User: A histidine near the C-terminus of ribose-phosphate pyrophosphokinase 1 stands out at this site, with both ends of a 93-residue minibinder gathered around it.

The target sequence is: MSRAPISAKLVANMLSVSGADHIITMDLHASQIQGFFDIPVDNLYAEPAVLKWIKENIAEWKNCIIVSPDAGGAKRVTSIADRLNVDFALIHKERKKANEVDRMVLVGDVTDRVAILVDDMADTCGTVCHAADKLISAGATKVYAILTHGIFSGPAISRINNACFEAVVVTNTIPQEEKMKHCSKIQVIDISMILAEAIRRTHNGESVSYLFSHVPL

The starting binder is: GPRIKRYVVLFEAGISDDSAKDVFRSYVVANAPNIYAISIIDKPDEKIYTVSYIKDGIPTRVVVKRLGNEPDEEGRYNYSVLIILDIDDNYRQ

The predicted pose of the binder on its target:
Amino acid sequence: MSRAPISAKLVANMLSVSGADHIITMDLHASQIQGFFDIPVDNLYAEPAVLKWIKENIAEWKNCIIVSPDAGGAKRVTSIADRLNVDFALIHKERKKANEVDRMVLVGDVTDRVAILVDDMADTCGTVCHAADKLISAGATKVYAILTHGIFSGPAISRINNACFEAVVVTNTIPQEEKMKHCSKIQVIDISMILAEAIRRTHNGESVSYLFSHVPL
Amino acid sequence: GPRIKRYVVLFEAGISDDSAKDVFRSYVVANAPNIYAISIIDKPDEKIYTVSYIKDGIPTRVVVKRLGNEPDEEGRYNYSVLIILDIDDNYRQ
């Protein structure tokens, strides 16, 4: 089933050689890493920042539906939907038919809703842009995408510019400034504030547990 | 006496070798005025891209490394990104 993370042992070897005193992960399964060494590990998530962004930037967020662009993201989108007390939907690939290639099938009703696609990353953006088209065709009034890591390689920027997104929201775990010059739809959640506060608390001997489910003020 | 503590921020992505180079380039472009070292290992069985810079007085190093040599059907590998910060005990973020 899952092939990621492929090798916690390789990551552990890298960290051992680097001489790390403290490890902070973002949206990683930290339990696999914690078992390999004695260094403190804190696993942080983008979800609190995503929730804050939605509530602050989408006025009609109570009429939204959280959508996974594939079935593999069901847990992520149900967690967010539960925290917002809204519905969720899934898009999955239907493999068959002699027509051409597999088609996307939407499970859930997005009629007259603001659809918010949520995923951990996007690289070339073919899938996320196709999902946005599907949602509009199914009756969504607006479509947002919210991604933790914006790789945005190859035709990604051209695809986003031509797609029907109200905004494509991404953290800056990978720098986005150059790509934003060519794509006004990209908006950035500044994750550095969460990371900086986690480091500050650890450096000063304070608890970081609040940050597992909340953004710093 | 003063001590330096090393913090490592870690995330992973399933991406092609070309996308990983673009990820690395993003860090290079964003930090260009303050870069003092770049190291590139780009062999068929070993991909490690490293850039070192100073940000807000903090020595910072980004390592983009391919984990393993077996791609999926779409040519994607598991890559790790490490952001390594060396912080003096007296520094305040």

How do they meet?

Expert: That histidine is the target's His203. The binder's first strand pairs with the target strand spanning His22 to Met26, while its first helix lies against the target's Ile151, Ser153, Ile174 and Pro175. All structures and binding effects here are computed, not measured.

User: Each round changes the binder, starting from the best design so far. True or false: phenylalanine 11 to threonine would cost it some binding.

Expert: True, a large loss is predicted. In the first strand, Phe11 rests against the target's His149, Thr173 and Ile174. Small, polar threonine probably cannot fill the space the ring leaves, and the variant cannot be placed reliably on the target. Phe11 stays.

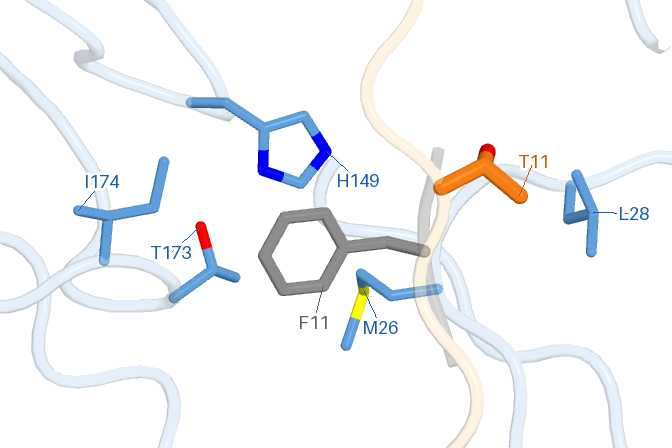
Phenylalanine 11 (gray) to threonine (orange), laid onto the earlier pose, with target residues including His149, Thr173 and Ile174 in blue. Here and below, any dashes link polar atoms that lie close in one sampled model; some don't hold up in repeat predictions, and the text doesn't count them.

User: Is tyrosine 7 to glutamine, together with valine 9 to glutamate, a downgrade?

Expert: Yes, a severe predicted downgrade. On that same strand, Tyr7 touches the target's His22, Ile199 and Thr202 and hydrogen-bonds to its His203, while Val9 meets its Leu195. The variant has no dependable binding arrangement. Polar replacements plausibly suit this largely hydrophobic surface poorly, but neither change can be blamed alone. Both are dropped.

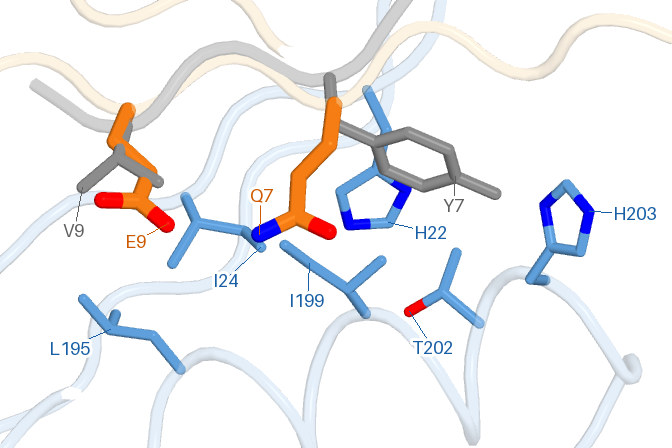
Tyrosine 7 to glutamine and valine 9 to glutamate, laid onto the earlier pose, with target His22, Leu195, Ile199 and His203.

User: Is binding diminished by aspartate 22 to glutamate plus lysine 65 to leucine?

Expert: No, predicted binding is enhanced. In the binder's helix, Asp22 hydrogen-bonds to the target's Ser153; the longer Glu22 rests against that serine and forms a salt bridge with the target's Lys179. The binder's Arg25 also pairs with the target's Glu178, though it nears the like-charged Lys179. In the fourth strand, Leu65 touches the target's Met14 as lysine does, while the binder's Leu82 loses that contact. The new charge pairs may explain the gain, but this round cannot separate the changes. Both carry forward.

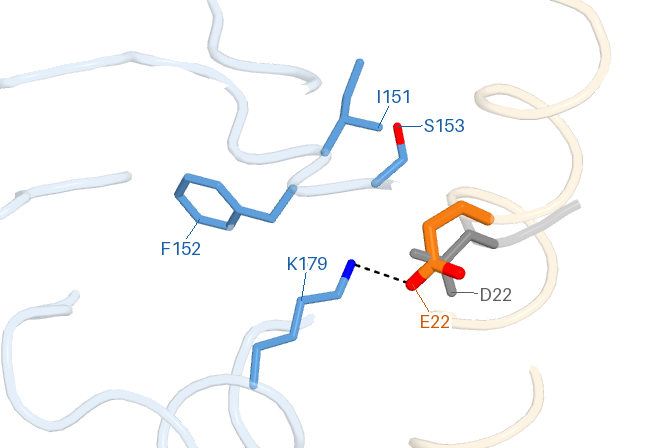
Aspartate 22 to glutamate, with target Ile151, Ser153 and Lys179.

User: Does glycine 68 to glutamine hurt binding?

Expert: No, modelled binding is essentially unchanged. This loop glycine has no lasting contact, and glutamine only grazes the target's Arg3, probably too lightly to matter. Gly68 stays.

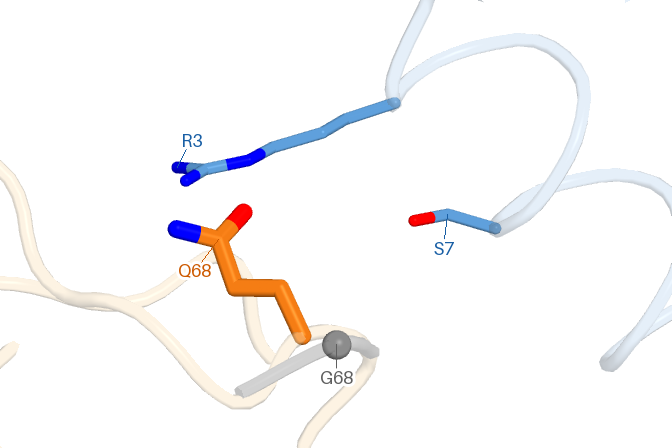
Glycine 68 to glutamine, with target Arg3 and Ser7.

User: Predict the consequence of arginine 92 to phenylalanine for target engagement.

Expert: Stronger engagement is expected. Arg92, in the binder's terminal loop, has no settled partner, whereas Phe92 lies against the target's Ile199, Arg200 and His203. Covering this helix surface with a hydrophobic ring seems to outweigh losing the hydrogen bond from the binder's Asp88 backbone to that histidine. Phe92 is kept.

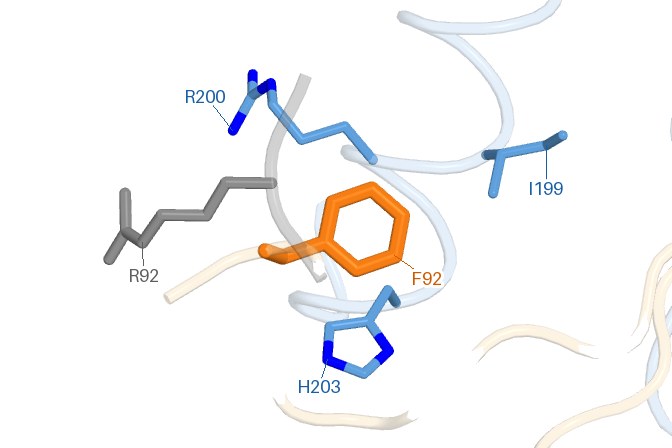
Arginine 92 to phenylalanine, with target Ile199, Arg200 and His203.

User: True or false: changing leucine 65 back to lysine would cost some binding.

Expert: False; predicted binding is retained. In the best design so far, Leu65 merely brushes the target's Val11. Lysine leans on the target's Met14, and the binder's Leu82 regains its contact there. This suggests that Glu22 supplies most of the earlier joint gain. Leu65 remains.

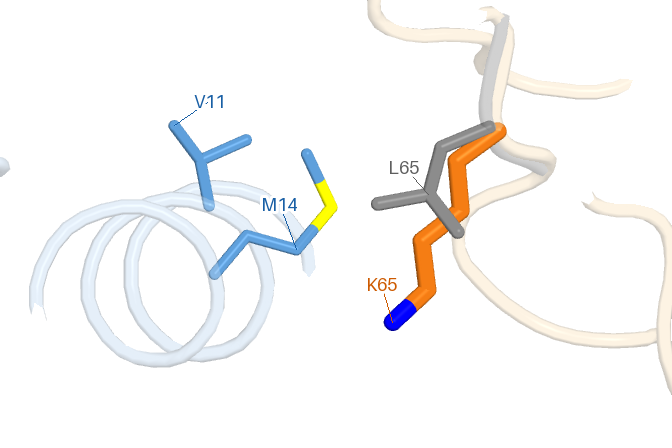
Leucine 65 to lysine, with target Val11 and Met14.

User: Should alanine 13 to leucine be considered a downgrade?

Expert: No, a predicted upgrade. Ala13, in the first strand, scarcely reaches the target's Met121, while leucine settles against its His149, which the binder's Phe11 also touches. Nearby, the binder's Glu22 gains contact with the target's Ile151 and its Tyr27 with the target's Ile174, although its Ile15 leaves Ile151 and its Ser26 loses a hydrogen bond to the target's Lys179. The larger hydrophobic side chain probably fills spare room. Leu13 carries forward.

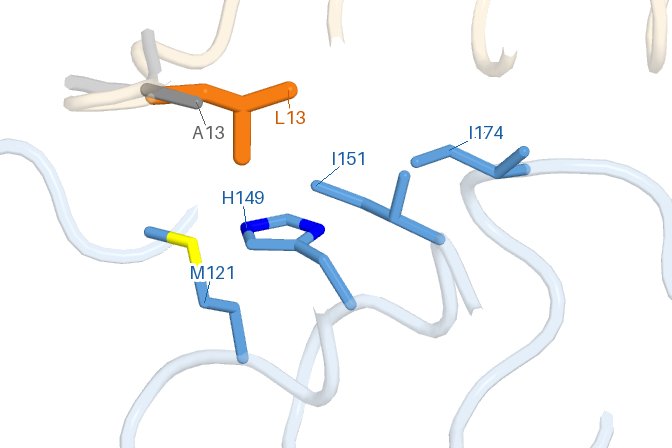
Alanine 13 to leucine, with target Met121, His149, Ile151 and Ile174.

User: Is binding diminished by valine 8 to threonine?

Expert: No, it is computed to be undiminished. Both residues touch the target's Leu15 and make backbone hydrogen bonds with its His22 and Ile24. Threonine shares valine's branched, strand-friendly shape, which likely preserves the fit. Val8 stays.

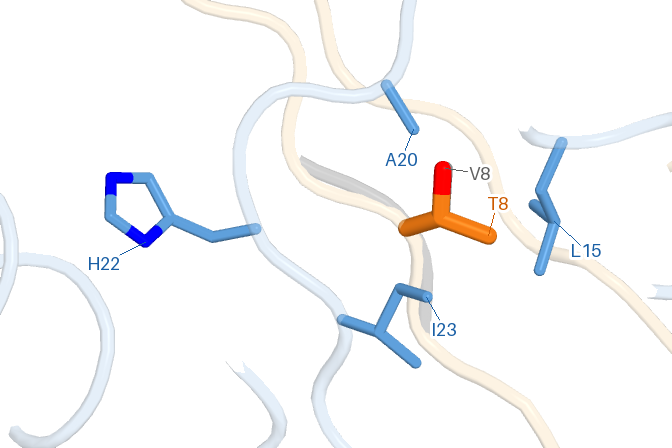
Valine 8 to threonine, with target Leu15, Ala20 and His22.

User: Does arginine 6 to serine, with aspartate 89 to tryptophan, hurt binding?

Expert: No, predicted binding is about the same. Ser6 keeps the backbone pairing with the target's Asp21 and His22 but gives up arginine's hydrogen bond to the target's Ser18 and contact with its Gly19 and Ala20. In the terminal loop, Trp89 engages the target's His203, as aspartate does, and adds its Ile199, while the binder's Phe92 loses the target's Ile199 and Arg200. Gains and losses may cancel. Neither change is kept.

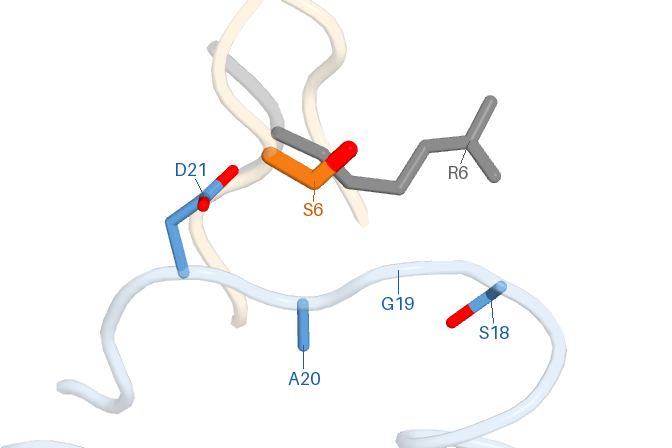
Arginine 6 to serine, with target Ser18, Gly19, Ala20 and Asp21.

User: What do you predict for glutamate 12 to glutamine?

Expert: Probably no change in engagement. Either side chain extends from the first strand to the target's Leu28, so the negative charge appears dispensable. Glu12 remains.

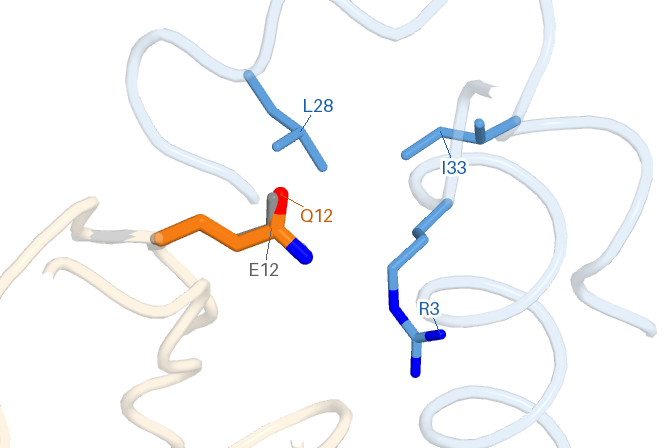
Glutamate 12 to glutamine, with target Arg3, Leu28 and Ile33.

User: True or false: aspartate 72 to proline would weaken binding.

Expert: False; binding is expected to hold. Neither residue keeps contact with the target, and this binder loop apparently tolerates proline's rigidity. Asp72 stays.

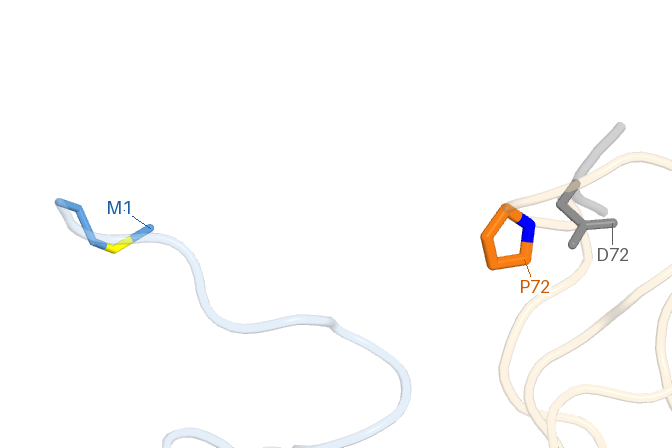
Aspartate 72 to proline, with target Met1.

User: Is leucine 65 to tyrosine a step down from the best design so far?

Expert: No, the prediction is a lateral move. Leu65 now contacts the target's Met14, and tyrosine reaches its Leu10 too. Leucine, lysine and tyrosine all offer nonpolar carbon to this target helix, which may be all it needs. Leu65 stays.

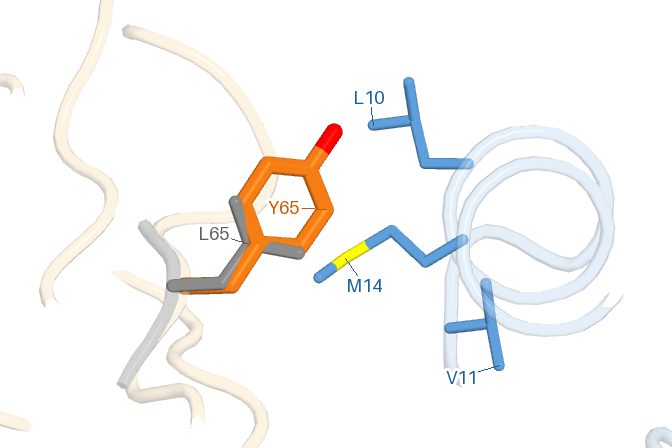
Leucine 65 to tyrosine, with target Leu10, Val11 and Met14.

User: Does asparagine 78 to glutamine diminish binding?

Expert: No, modelled binding is undiminished. Asn78, in the fifth strand, makes no persistent contact, and the longer glutamine just skims the target's Ser7, suggesting a peripheral position. The change is set aside.

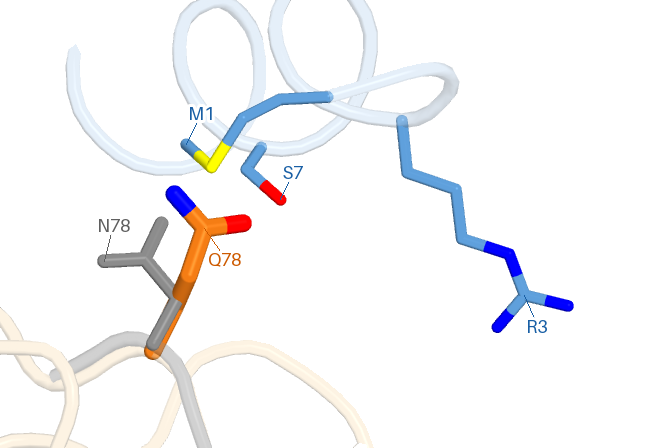
Asparagine 78 to glutamine, with target Met1, Arg3 and Ser7.

User: Does lysine 5 to leucine hurt?

Expert: No, predicted binding hardly moves. Both lie against the target's Asp21 near the start of the first strand, so lysine's charge seems to add little. The binder's Asp89 loses its backbone hydrogen bond to the target's His203 without evident cost. Lys5 remains.

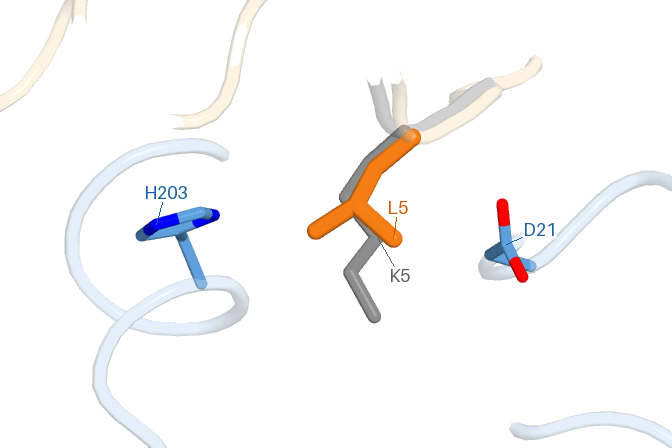
Lysine 5 to leucine, with target Asp21 and His203.

User: Predict how serine 26 to methionine affects engagement.

Expert: It is expected to stay level. From the binder's helix, serine only brushes the target's Ile174, Pro175 and Lys179, whereas methionine presses against its Ile151, Ile174 and Lys179. However, the binder's Glu22 and Val29 lose contact with the target's Ser153 and Glu178 respectively, perhaps offsetting the added packing. Ser26 stays.

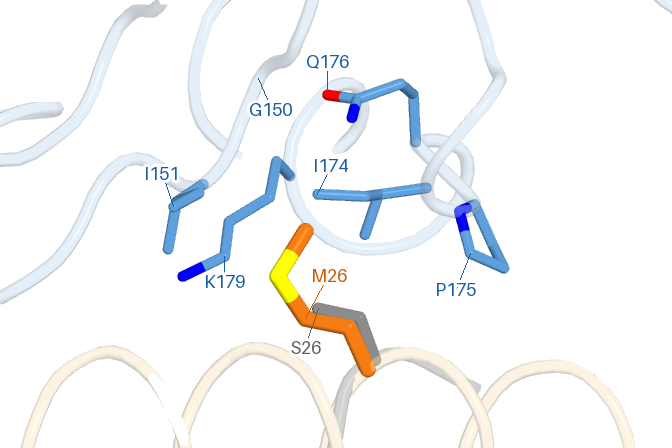
Serine 26 to methionine, with target Ile151, Ile174, Pro175 and Lys179.

User: True or false: aspartate 88 to phenylalanine would sacrifice some binding.

Expert: False; computed binding is retained. Asp88, in the fifth strand, has no stable contact at this stage. Phe88 hydrogen-bonds to the target's His203 through its backbone, leaving the ring without a target partner. The binder's Tyr7 and Ile87 gain contact with that histidine, but its Asp89 stops packing there and Ile87 leaves the target's Ile199. This looks like an even exchange, and Asp88 remains.

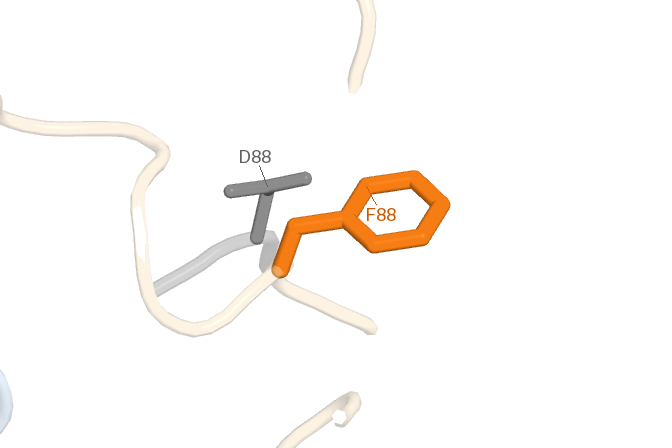
Aspartate 88 to phenylalanine, with no target residue close enough to be drawn.

User: Would glutamate 12 to tyrosine count as a downgrade?

Expert: No, essentially a sideways step in predicted binding. Tyrosine meets the target's Leu28 just as glutamate and glutamine do, suggesting that this contact accepts varied side chains. Glu12 stays.

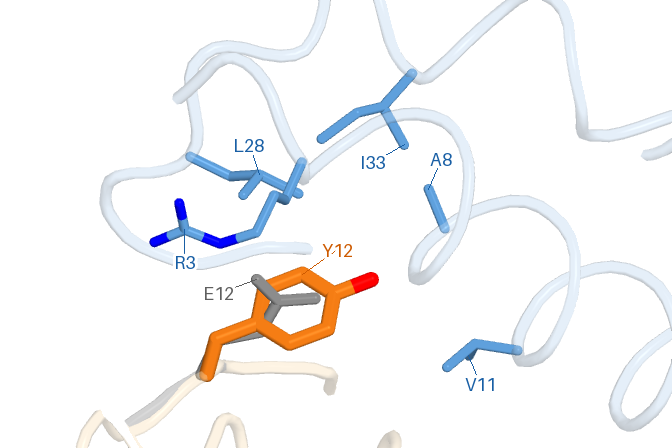
Glutamate 12 to tyrosine, with target Val11, Leu28 and Ile33.

User: Which design is best overall?

Expert: The one combining alanine 13 to leucine, aspartate 22 to glutamate, lysine 65 to leucine and arginine 92 to phenylalanine. It is predicted to bind far better than the start, with a confidently modelled interface.

Its sequence is: GPRIKRYVVLFELGISDDSAKEVFRSYVVANAPNIYAISIIDKPDEKIYTVSYIKDGIPTRVVVLRLGNEPDEEGRYNYSVLIILDIDDNYFQ

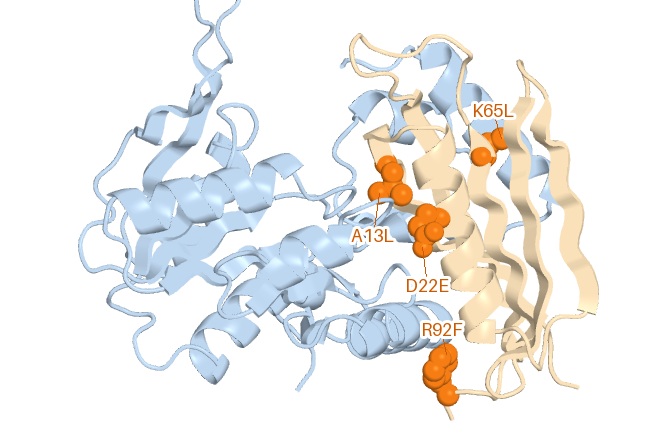
The whole final complex, with the target pale blue, the binder pale orange and side chains that differ from the start as orange spheres.

User: What does this target want from a binder?

Expert: The predictions favor a strand whose backbone, at binder positions 6, 8 and 10, pairs with the target from Asp21 to Met26. Along it they favor aromatic and hydrophobic side chains: Tyr7 and Val9 facing the target's Ile199 and Leu195, and Phe11 and Leu13 beside its His149. They also favor a ring at binder position 92 against the target's Ile199 and Arg200 and, by inference, a glutamate at position 22 long enough to reach its Lys179.

Binder positions 12 and 65 accept varied chemistry, and the changes at peripheral positions 68, 72 and 78 bring no predicted benefit. Nor does extra bulk that displaces existing contacts. Above all, the predictions argue against replacing Phe11 with a small polar residue, or trading Tyr7 and Val9 together for polar and charged ones.